# Engineering a nanobody against a DUF302 protein

The target is a DUF302 domain-containing protein from Gammaproteobacteria. Its binding site combines helices, strands and loops, with hydrophobic side chains lying among acidic ones. The binder is a nanobody of 120 residues.

Target sequence: MNLPKPGKGAFFLTALLLSTLVLPASPGWTQTLPKPEVVGSSWVYKTQGLYHNVRDDLVQAIQDEGLVISYTAHLASMLRRTADATGAKKQVYENAESLLFCSAELTYELTLSNPHNITLCPYSISIYTLSETPDTVNLSIRAPELEQADYAAVHQLLEQIIAGTLSW

Starting nanobody: QVQLQESGGGLVQAGGSLRLSCAASGSTSSILEMGWYRQAPGKEREQVAGITSLGSTLYADSVKGRFTISRDNDTVYLQMNSLKPEDTAVYYCAAVALIPGSRYVAKLYWGQGTQVTVSS

Backbone model:
């Protein structure tokens, strides 16, 4: 919104101007989250690094929000163990896990408002590396849809956790 | 409660540009996400663009590279370049905002819509 204009002064001589130090309005240094890649129903955030280092940062970011990881799905190891039975010929992931957690307060309010919001819990963030690019770590979440307004608070929390994981 | 007011629609020739604005008022600090939808005659309403409180954006495939969503405080803009007759629609601003007294429960709010007509 516009700043109020200074009042008119009777300043006729510029040589006597008192310079009020106007701090330059530094555009705030906002630490911006990397732009996600939109792939189907997922938003995928990428970073370069060692998988286990990024995974540790993700776990810490979840814990910094006061949340407990209730389950970890070990997807790459599951796919490797079942490859012969399913006839899988290609290893898609070098590492792949989904970390599942809930916020008790968030979940309580959403389900009080609409009990069918139970399907929003658990929340998950998937972390994985593709076999072709093992130094690129992917973090992915369910894409937001504005018409699914009940997801918006969950999505904001997930983006905050990803931002904390990728902090610069 | 949040109220949304669109402006900037109008008639433009194909290849031209328009900039839509959406001013949010009311409990604007409760806004989590904002975006633009459009509805052409005889078609379902579709999301065109969205922006989150952390600045992440998304676009429909049909407008990528031509449209840019941006936010300045409580105003969201849609810069529409290289307009095509297929872009003719009523454009609606939408916001997801927390309901009064809630930390987490949100509601979708709509503007009244602004007509964009692209002539060939």
């Amino acid at each position: 919104m516009n700043l109020p204009k200074p009042g008119k002064g009777a300043f006729f001589l510029t040589a006597l101007l008192l310079s009020t130090l106007v701090l330059p309005a530094s555009p705030g240094w906002t630490q911006t989250l990397p732009k996600p890649e939109v792939v189907g129903s997922s938003w995928v955030y990428k970073t370069q690094g060692l998988y286990h280092n990024v995974r540790d940062d993700l776990v810490q970011a979840i814990q910094d929000e006061g949340l407990v990881i209730s389950y970890t799905a070990h997807l790459a190891s599951m796919l490797r163990r079942t490859a012969d039975a399913t006839g899988a010929k290609k290893q898609v992931y070098e590492n792949a896990e989904s970390l599942l957690f809930c916020s008790a307060e968030l979940t309580y309010e959403l389900t009080l408002s609409n009990p069918h919001n139970i399907t929003l819990c658990p929340y998950s963030i998937s972390i994985y590396t593709l076999s072709e690019t093992p130094d690129t770590v992917n973090l992915s979440i369910r894409a937001p849809e504005l018409e699914q307004a009940d997801y918006a608070a969950v999505h904001q929390l997930l983006e905050q956790i990803i931002a904390g994981t990728l902090s610069w | 409660q949040v109220q949304l007011q669109e402006s900037g629609g109008g008639l433009v020739q194909a290849g031209g540009s328009l900039r839509l604005s959406c001013a949010a008022s009311g409990s604007t600090s409760s806004i989590l996400e904002m975006g633009w939808y459009r509805q052409a005659p005889g078609k379902e309403r579709e999301q065109v663009a969205g922006i989150t409180s952390l600045g992440s954006t998304l676009y429909a495939d049909s407008v990528k590279g031509r449209f840019t969503i941006s936010r300045d405080n409580d105003t969201v803009y849609l810069q529409m370049n290289s307009l095509k007759p297929e872009d003719t629609a009523v454009y609606y601003c939408a916001a997801v905002a927390l309901i009064p007294g809630s930390r987490y429960v949100a509601k979708l709010y709509w503007g009244q819509g602004t007509q964009v007509t692209v002539s060939s």

Residues are numbered sequentially along each chain, rather than by an antibody convention, and every substitution is in the binder. All structures and outcomes described here are computed predictions that have not been verified by measurement.

## Variant 1: L54P and S56G

Placed in the starting design, L54P and S56G shift predicted binding very unfavorably. In CDR2, L54 originally rests against target E159 and Q160, while S56 contacts target P36 and W43 and hydrogen-bonds to E159. Proline restricts the backbone and glycine removes the hydroxyl, but the variant cannot be placed reliably on the target, so the cause is uncertain. The starting design remains the running best.

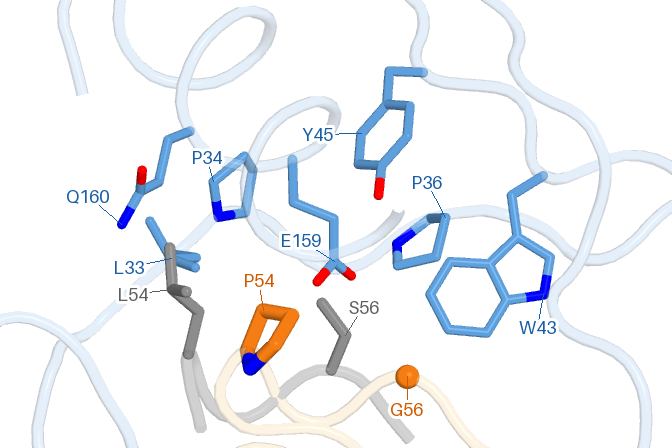
L54P and S56G near target P36, W43, E159 and Q160, with old side chains gray, new ones orange and target residues blue. Dashes in these pictures mark polar contacts in a single prediction; the text follows the consensus of the predictions, so the two can differ.

## Variant 2: G35K

According to the prediction, G35K appears to compromise binding. The CDR1 glycine only grazes target L146, whereas lysine hydrogen-bonds to its backbone. However, binder Y37 and V96 lose their packing on L146, and binder V105 leaves target L110. The long, charged side chain may disturb its neighbors, and it is dropped.

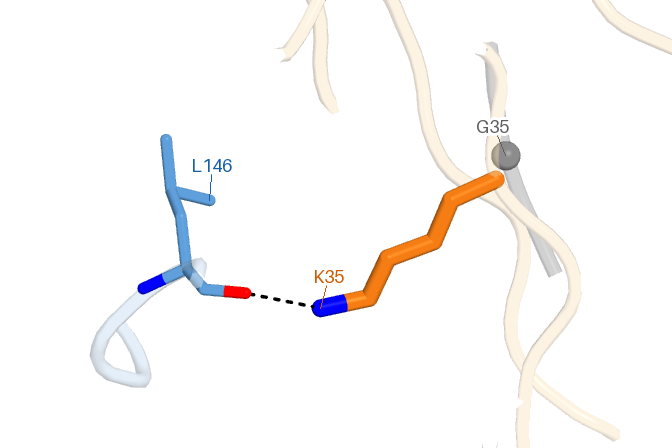
G35K beside target L146.

## Variant 3: I31P and L54F

Once I31P and L54F are in the sequence, affinity is expected to be higher. Phenylalanine keeps leucine's contacts with target E159 and Q160 and also reaches target L33, a suitable hydrophobic partner. Position 31 in CDR1 makes no lasting contact before or after. Elsewhere, binder E33 trades its hydrogen bond to target H155 for packing on A152, and binder V105 leaves target L110. The ring plausibly explains the gain, although proline may help shape CDR1. Both substitutions enter the running best.

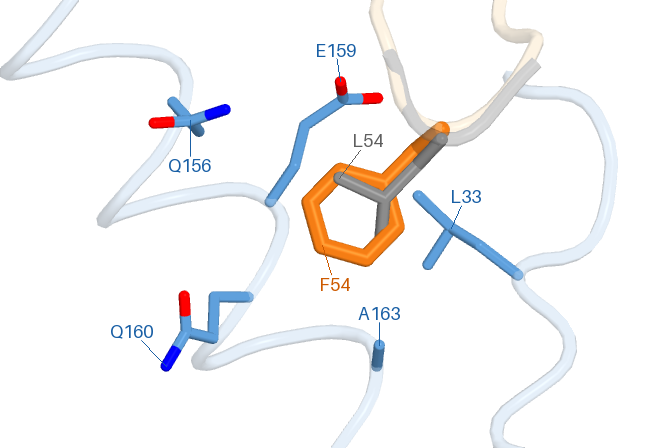
L54F among target L33, E159 and Q160.

## Variant 4: V96Y and L108Y

The V96Y and L108Y variant is predicted to bind far worse. In CDR3, V96 lies against target L146, A149 and A152, and L108 against target L146 and E147. Tyrosines may be too bulky here, though no dependable bound structure emerges to show it. Neither is kept.

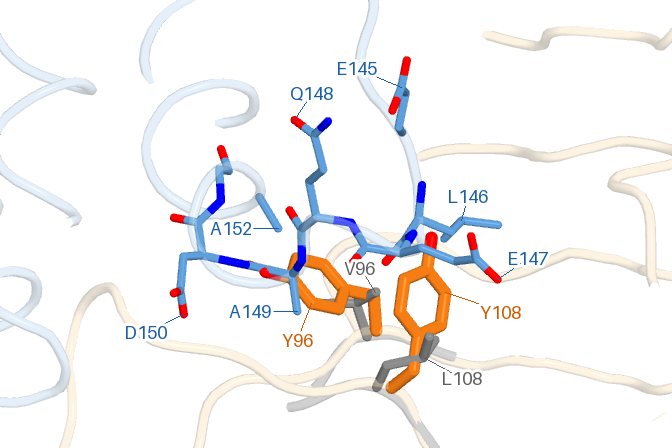
V96Y and L108Y laid onto the earlier design's pose, near target L146, E147, A149 and A152.

## Variant 5: G35N and L58F

Think of G35N with L58F as neutral for predicted binding. Asparagine settles against target L146, and phenylalanine in CDR2 reaches it too while retaining leucine's contact with target W43. Meanwhile, binder E33 loses target A152 and binder V96 loses target L146. Gains and losses may cancel, and the running best stands.

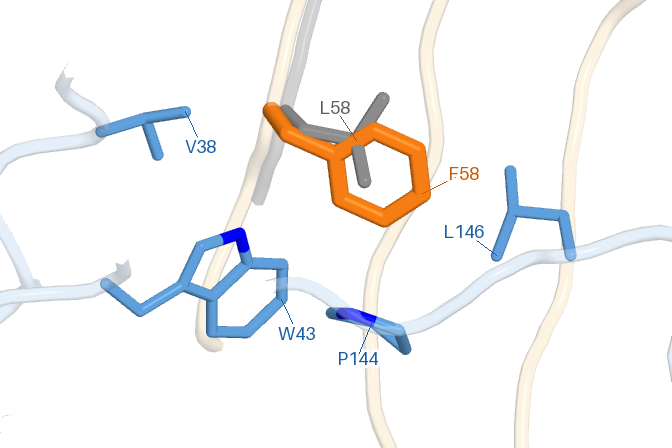
L58F near target W43 and L146.

## Variant 6: A106Q

In this model, A106Q appears to leave the nanobody far worse at binding. The CDR3 alanine only brushes target A149 and D150, whereas glutamine packs against both and hydrogen-bonds to their backbones. Binder R103 loses its salt bridge to target E109, but the contacts do not readily explain so large a decline. Alanine stays.

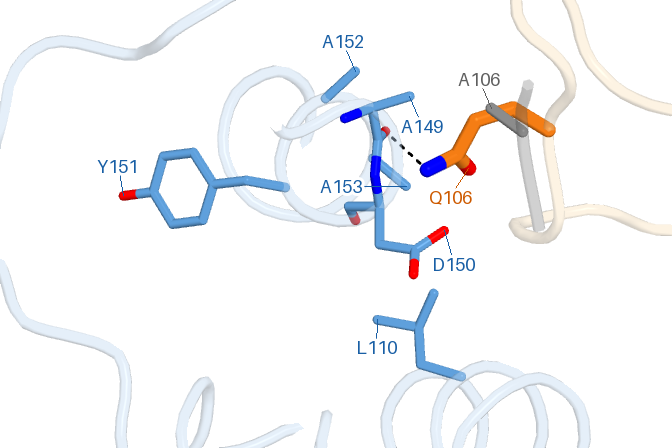
A106Q beside target A149 and D150.

## Variant 7: L32I and F54P

L32I and F54P, placed in the running best, shift modelled binding sharply for the worse. Beforehand, L32 in CDR1 covers target A152 and A153, and F54 meets target L33, E159 and Q160. The variant has no trustworthy bound arrangement. Proline at 54 is suspect, as in variant 1, but is not tested alone. Both substitutions are discarded.

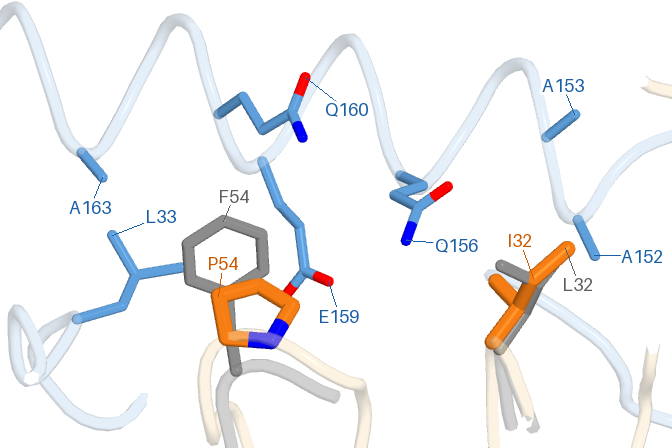
F54P and L32I near target L33, A152, A153, E159 and Q160.

## Variant 8: S53E and F54G

By the calculation, S53E and F54G appear to compromise binding severely. Glutamate preserves serine's hydrogen bond to target Q156, but glycine gives up the ring's packing and scarcely reaches target E159. That loss is a likely cause, although added negative charge near an acidic surface may contribute. The running best is unchanged.

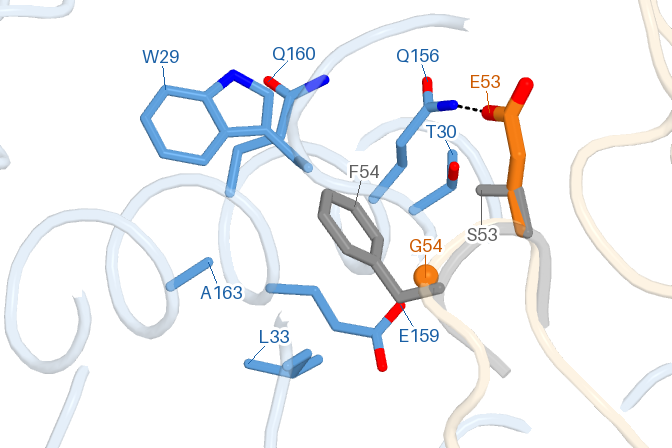
F54G and S53E near target L33, Q156, E159 and Q160.

## Variant 9: F54Y and R103K

With F54Y and R103K in the sequence, computed affinity is about the same. Tyrosine retains the phenylalanine contacts and adds target A163. In CDR3, arginine forms salt bridges with target E105 and E109, while lysine pairs only with E105. These conservative changes may be individually harmless or may offset each other. Neither is adopted.

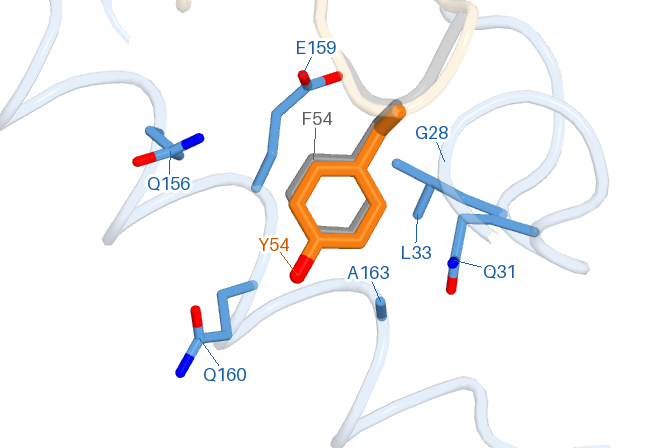
F54Y among target L33, E159, Q160 and A163.

## Variant 10: E33M

The E33M variant probably binds better, according to the model. The CDR1 glutamate lies against target L146 and A152, having lost its hydrogen bond in variant 3. Methionine instead contacts target P144 and L146. A flexible, uncharged side chain presumably suits this nonpolar patch because it avoids the cost of stripping water from a carboxylate. E33M joins the running best.

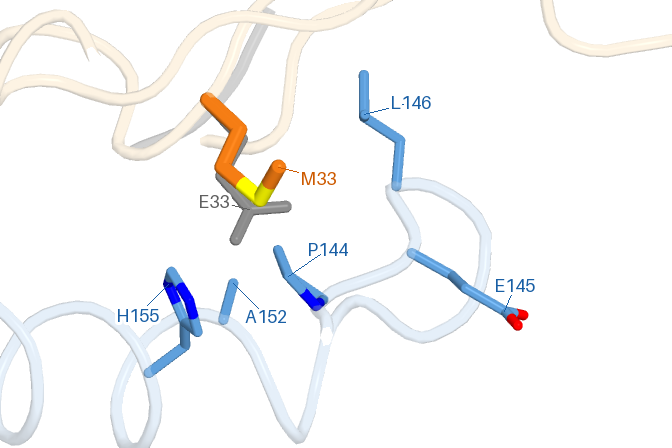
E33M near target P144, L146 and A152.

## Variant 11: S56V and S102Y

Consider S56V with S102Y a downgrade to predicted binding. Valine still touches target P36 and W43 but cannot hydrogen-bond to E159. In CDR3, tyrosine replaces serine's hydrogen bond to target E109 with packing, and binder F54 also loses a contact with target A163. Depriving the glutamates of these hydrogen bonds may be the cost. Both serines stay.

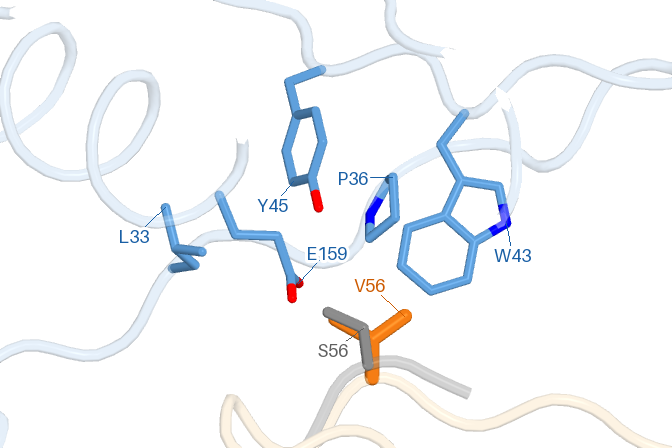
S56V near target P36, W43 and E159.

## Variant 12: T57Y and K107L

As modelled, T57Y and K107L appear to leave the nanobody worse at binding. The CDR2 threonine skims target V38 and W43, whereas tyrosine leans on target K35. Position 107 in CDR3 hardly meets target A149 with either side chain. These contacts do not explain the decline, and the pair is dropped.

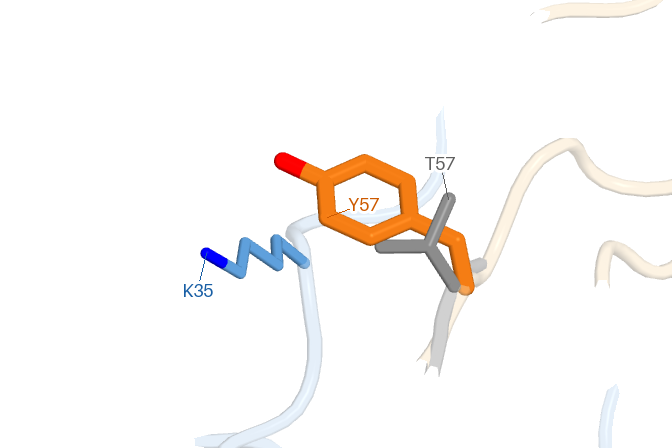
T57Y beside target K35.

## Variant 13: G50L and L58A

G50L and L58A, placed in the running best, shift predicted binding favorably. Glycine 50 in CDR2 makes only glancing contact with target L146, but leucine nestles against target W43, P144, E145 and L146. Alanine 58 still touches target W43, and binder framework residue Q47 now packs against target L146 and hydrogen-bonds to its backbone. Leucine seems to fill a largely hydrophobic gap, perhaps with alanine making room. Both are carried forward.

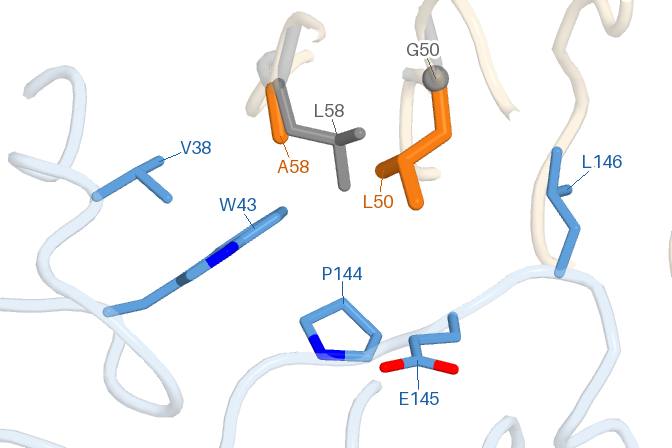
G50L and L58A near target W43, P144, E145 and L146.

## Variant 14: S56A and V96H

In the prediction, S56A and V96H appear to weaken binding. Alanine keeps the packing on target P36 and W43 but forfeits the hydrogen bond to E159. Histidine retains valine's contacts with target L146 and A149, adding A152 and a hydrogen bond to the L146 backbone. Binder R103 and V105 gain contacts with target E109 and L110, respectively, while binder L108 loses target L146. The losses apparently outweigh the gains, and neither substitution is kept.

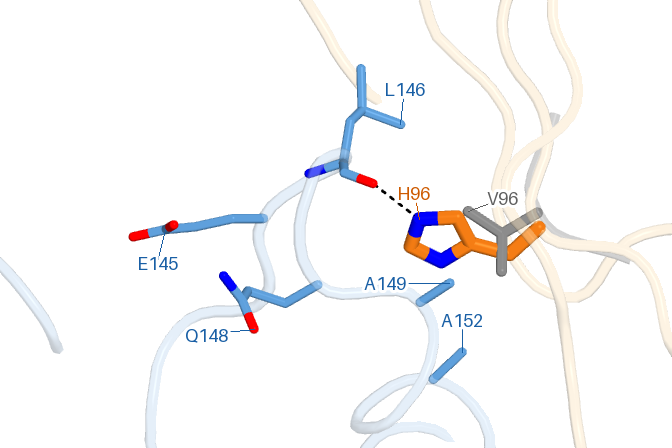
V96H near target L146, A149 and A152.

## Variant 15: K107Y

Once K107Y is in the sequence, expected affinity is essentially unchanged. Tyrosine, like lysine, only grazes target A149, suggesting that a ring finds little to engage here. The running best keeps lysine.

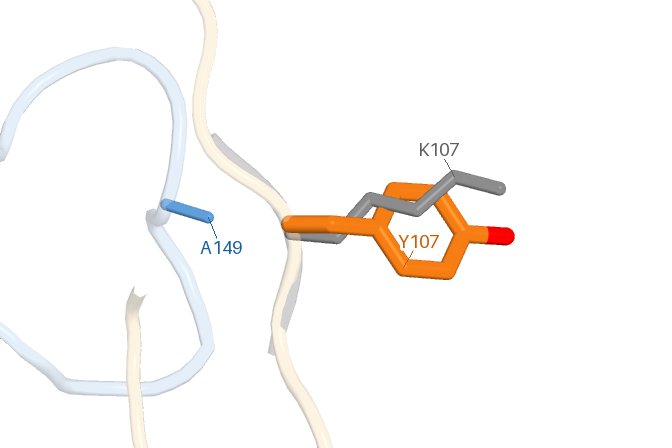
K107Y beside target A149.

## Variant 16: T52I and T57K

The T52I and T57K variant is expected to bind much worse. In CDR2, T52 sits against target W43 and E159 and hydrogen-bonds to the latter. Isoleucine contacts target W43 and H155 but abandons E159, while position 57 remains peripheral. Binder A58 gains target V38, and binder L32 loses target A153. The missing hydroxyl at 52 is a plausible cause, though T57K may contribute. Both threonines stay.

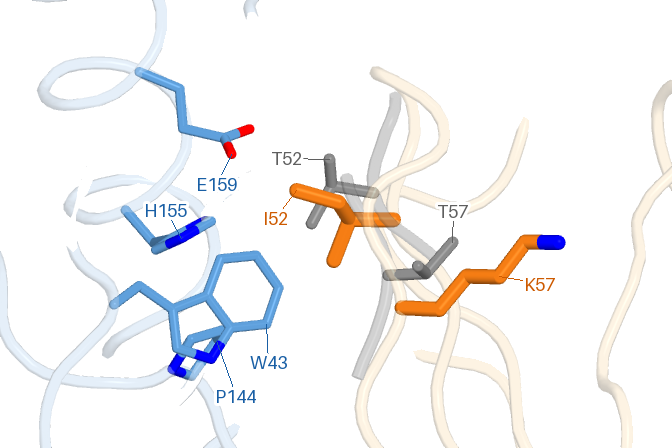
T52I and T57K near target W43, H155 and E159.

## Variant 17: S56D and L108M

Think of S56D with L108M as a downgrade to modelled binding. Aspartate keeps serine's packing and hydrogen-bonds to target Y45, but it loses the bond to target E159 and puts a negative charge beside it. Methionine preserves leucine's contacts with target L146 and E147. Binder F54 loses target L33, while binder V105 gains target L110. Charge repulsion is a reasonable explanation, and the pair is rejected.

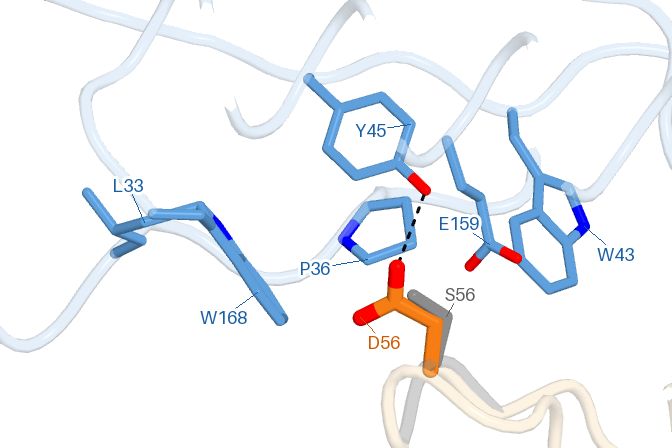
S56D near target P36, W43, Y45 and E159.

## The final design

The overall best is variant 13, which carries I31P, E33M, G50L, L54F and L58A. It is predicted to bind far better than the starting nanobody, with a confidently modelled interface.

Final sequence: QVQLQESGGGLVQAGGSLRLSCAASGSTSSPLMMGWYRQAPGKEREQVALITSFGSTAYADSVKGRFTISRDNDTVYLQMNSLKPEDTAVYYCAAVALIPGSRYVAKLYWGQGTQVTVSS

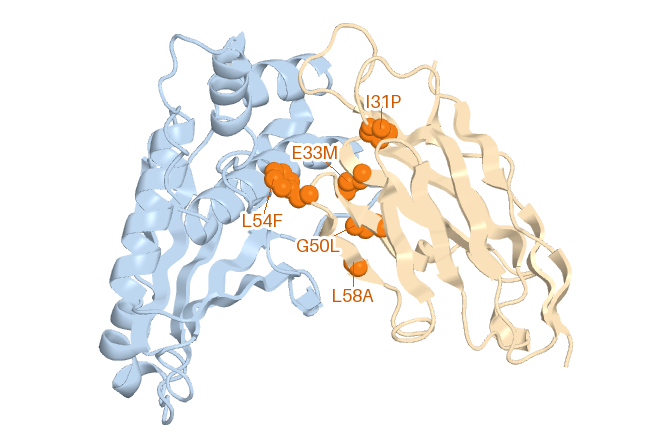
The final complex, with the target pale blue, the binder pale orange and side chains that differ from the start as orange spheres.

## What this target wants from a binder

The predictions favor hydrophobic coverage of target W43, P144 and L146, supplied by binder M33 and by L50 paired with A58. They also favor an aromatic ring at binder position 54, reaching target L33.

Target E159 appears to want small hydroxyl-bearing partners, binder T52 and S56. Every variant replacing either is predicted to bind worse, although each also carries another substitution. Among the other retained contacts, binder R45 pairs with target E147, binder R103 with target E105 and E109, and binder S53 with target Q156. Binder L32, Y37, V96, Y104, V105 and L108 provide the surrounding packing.

Within the binder, the predictions argue against G35K and A106Q and, less directly, against proline or glycine at 54, negative charge at 56 and bulky rings at 96. They favor filling nonpolar gaps while preserving the hydrogen bonds to target E159, since a new hydrogen bond elsewhere does not by itself ensure better predicted binding.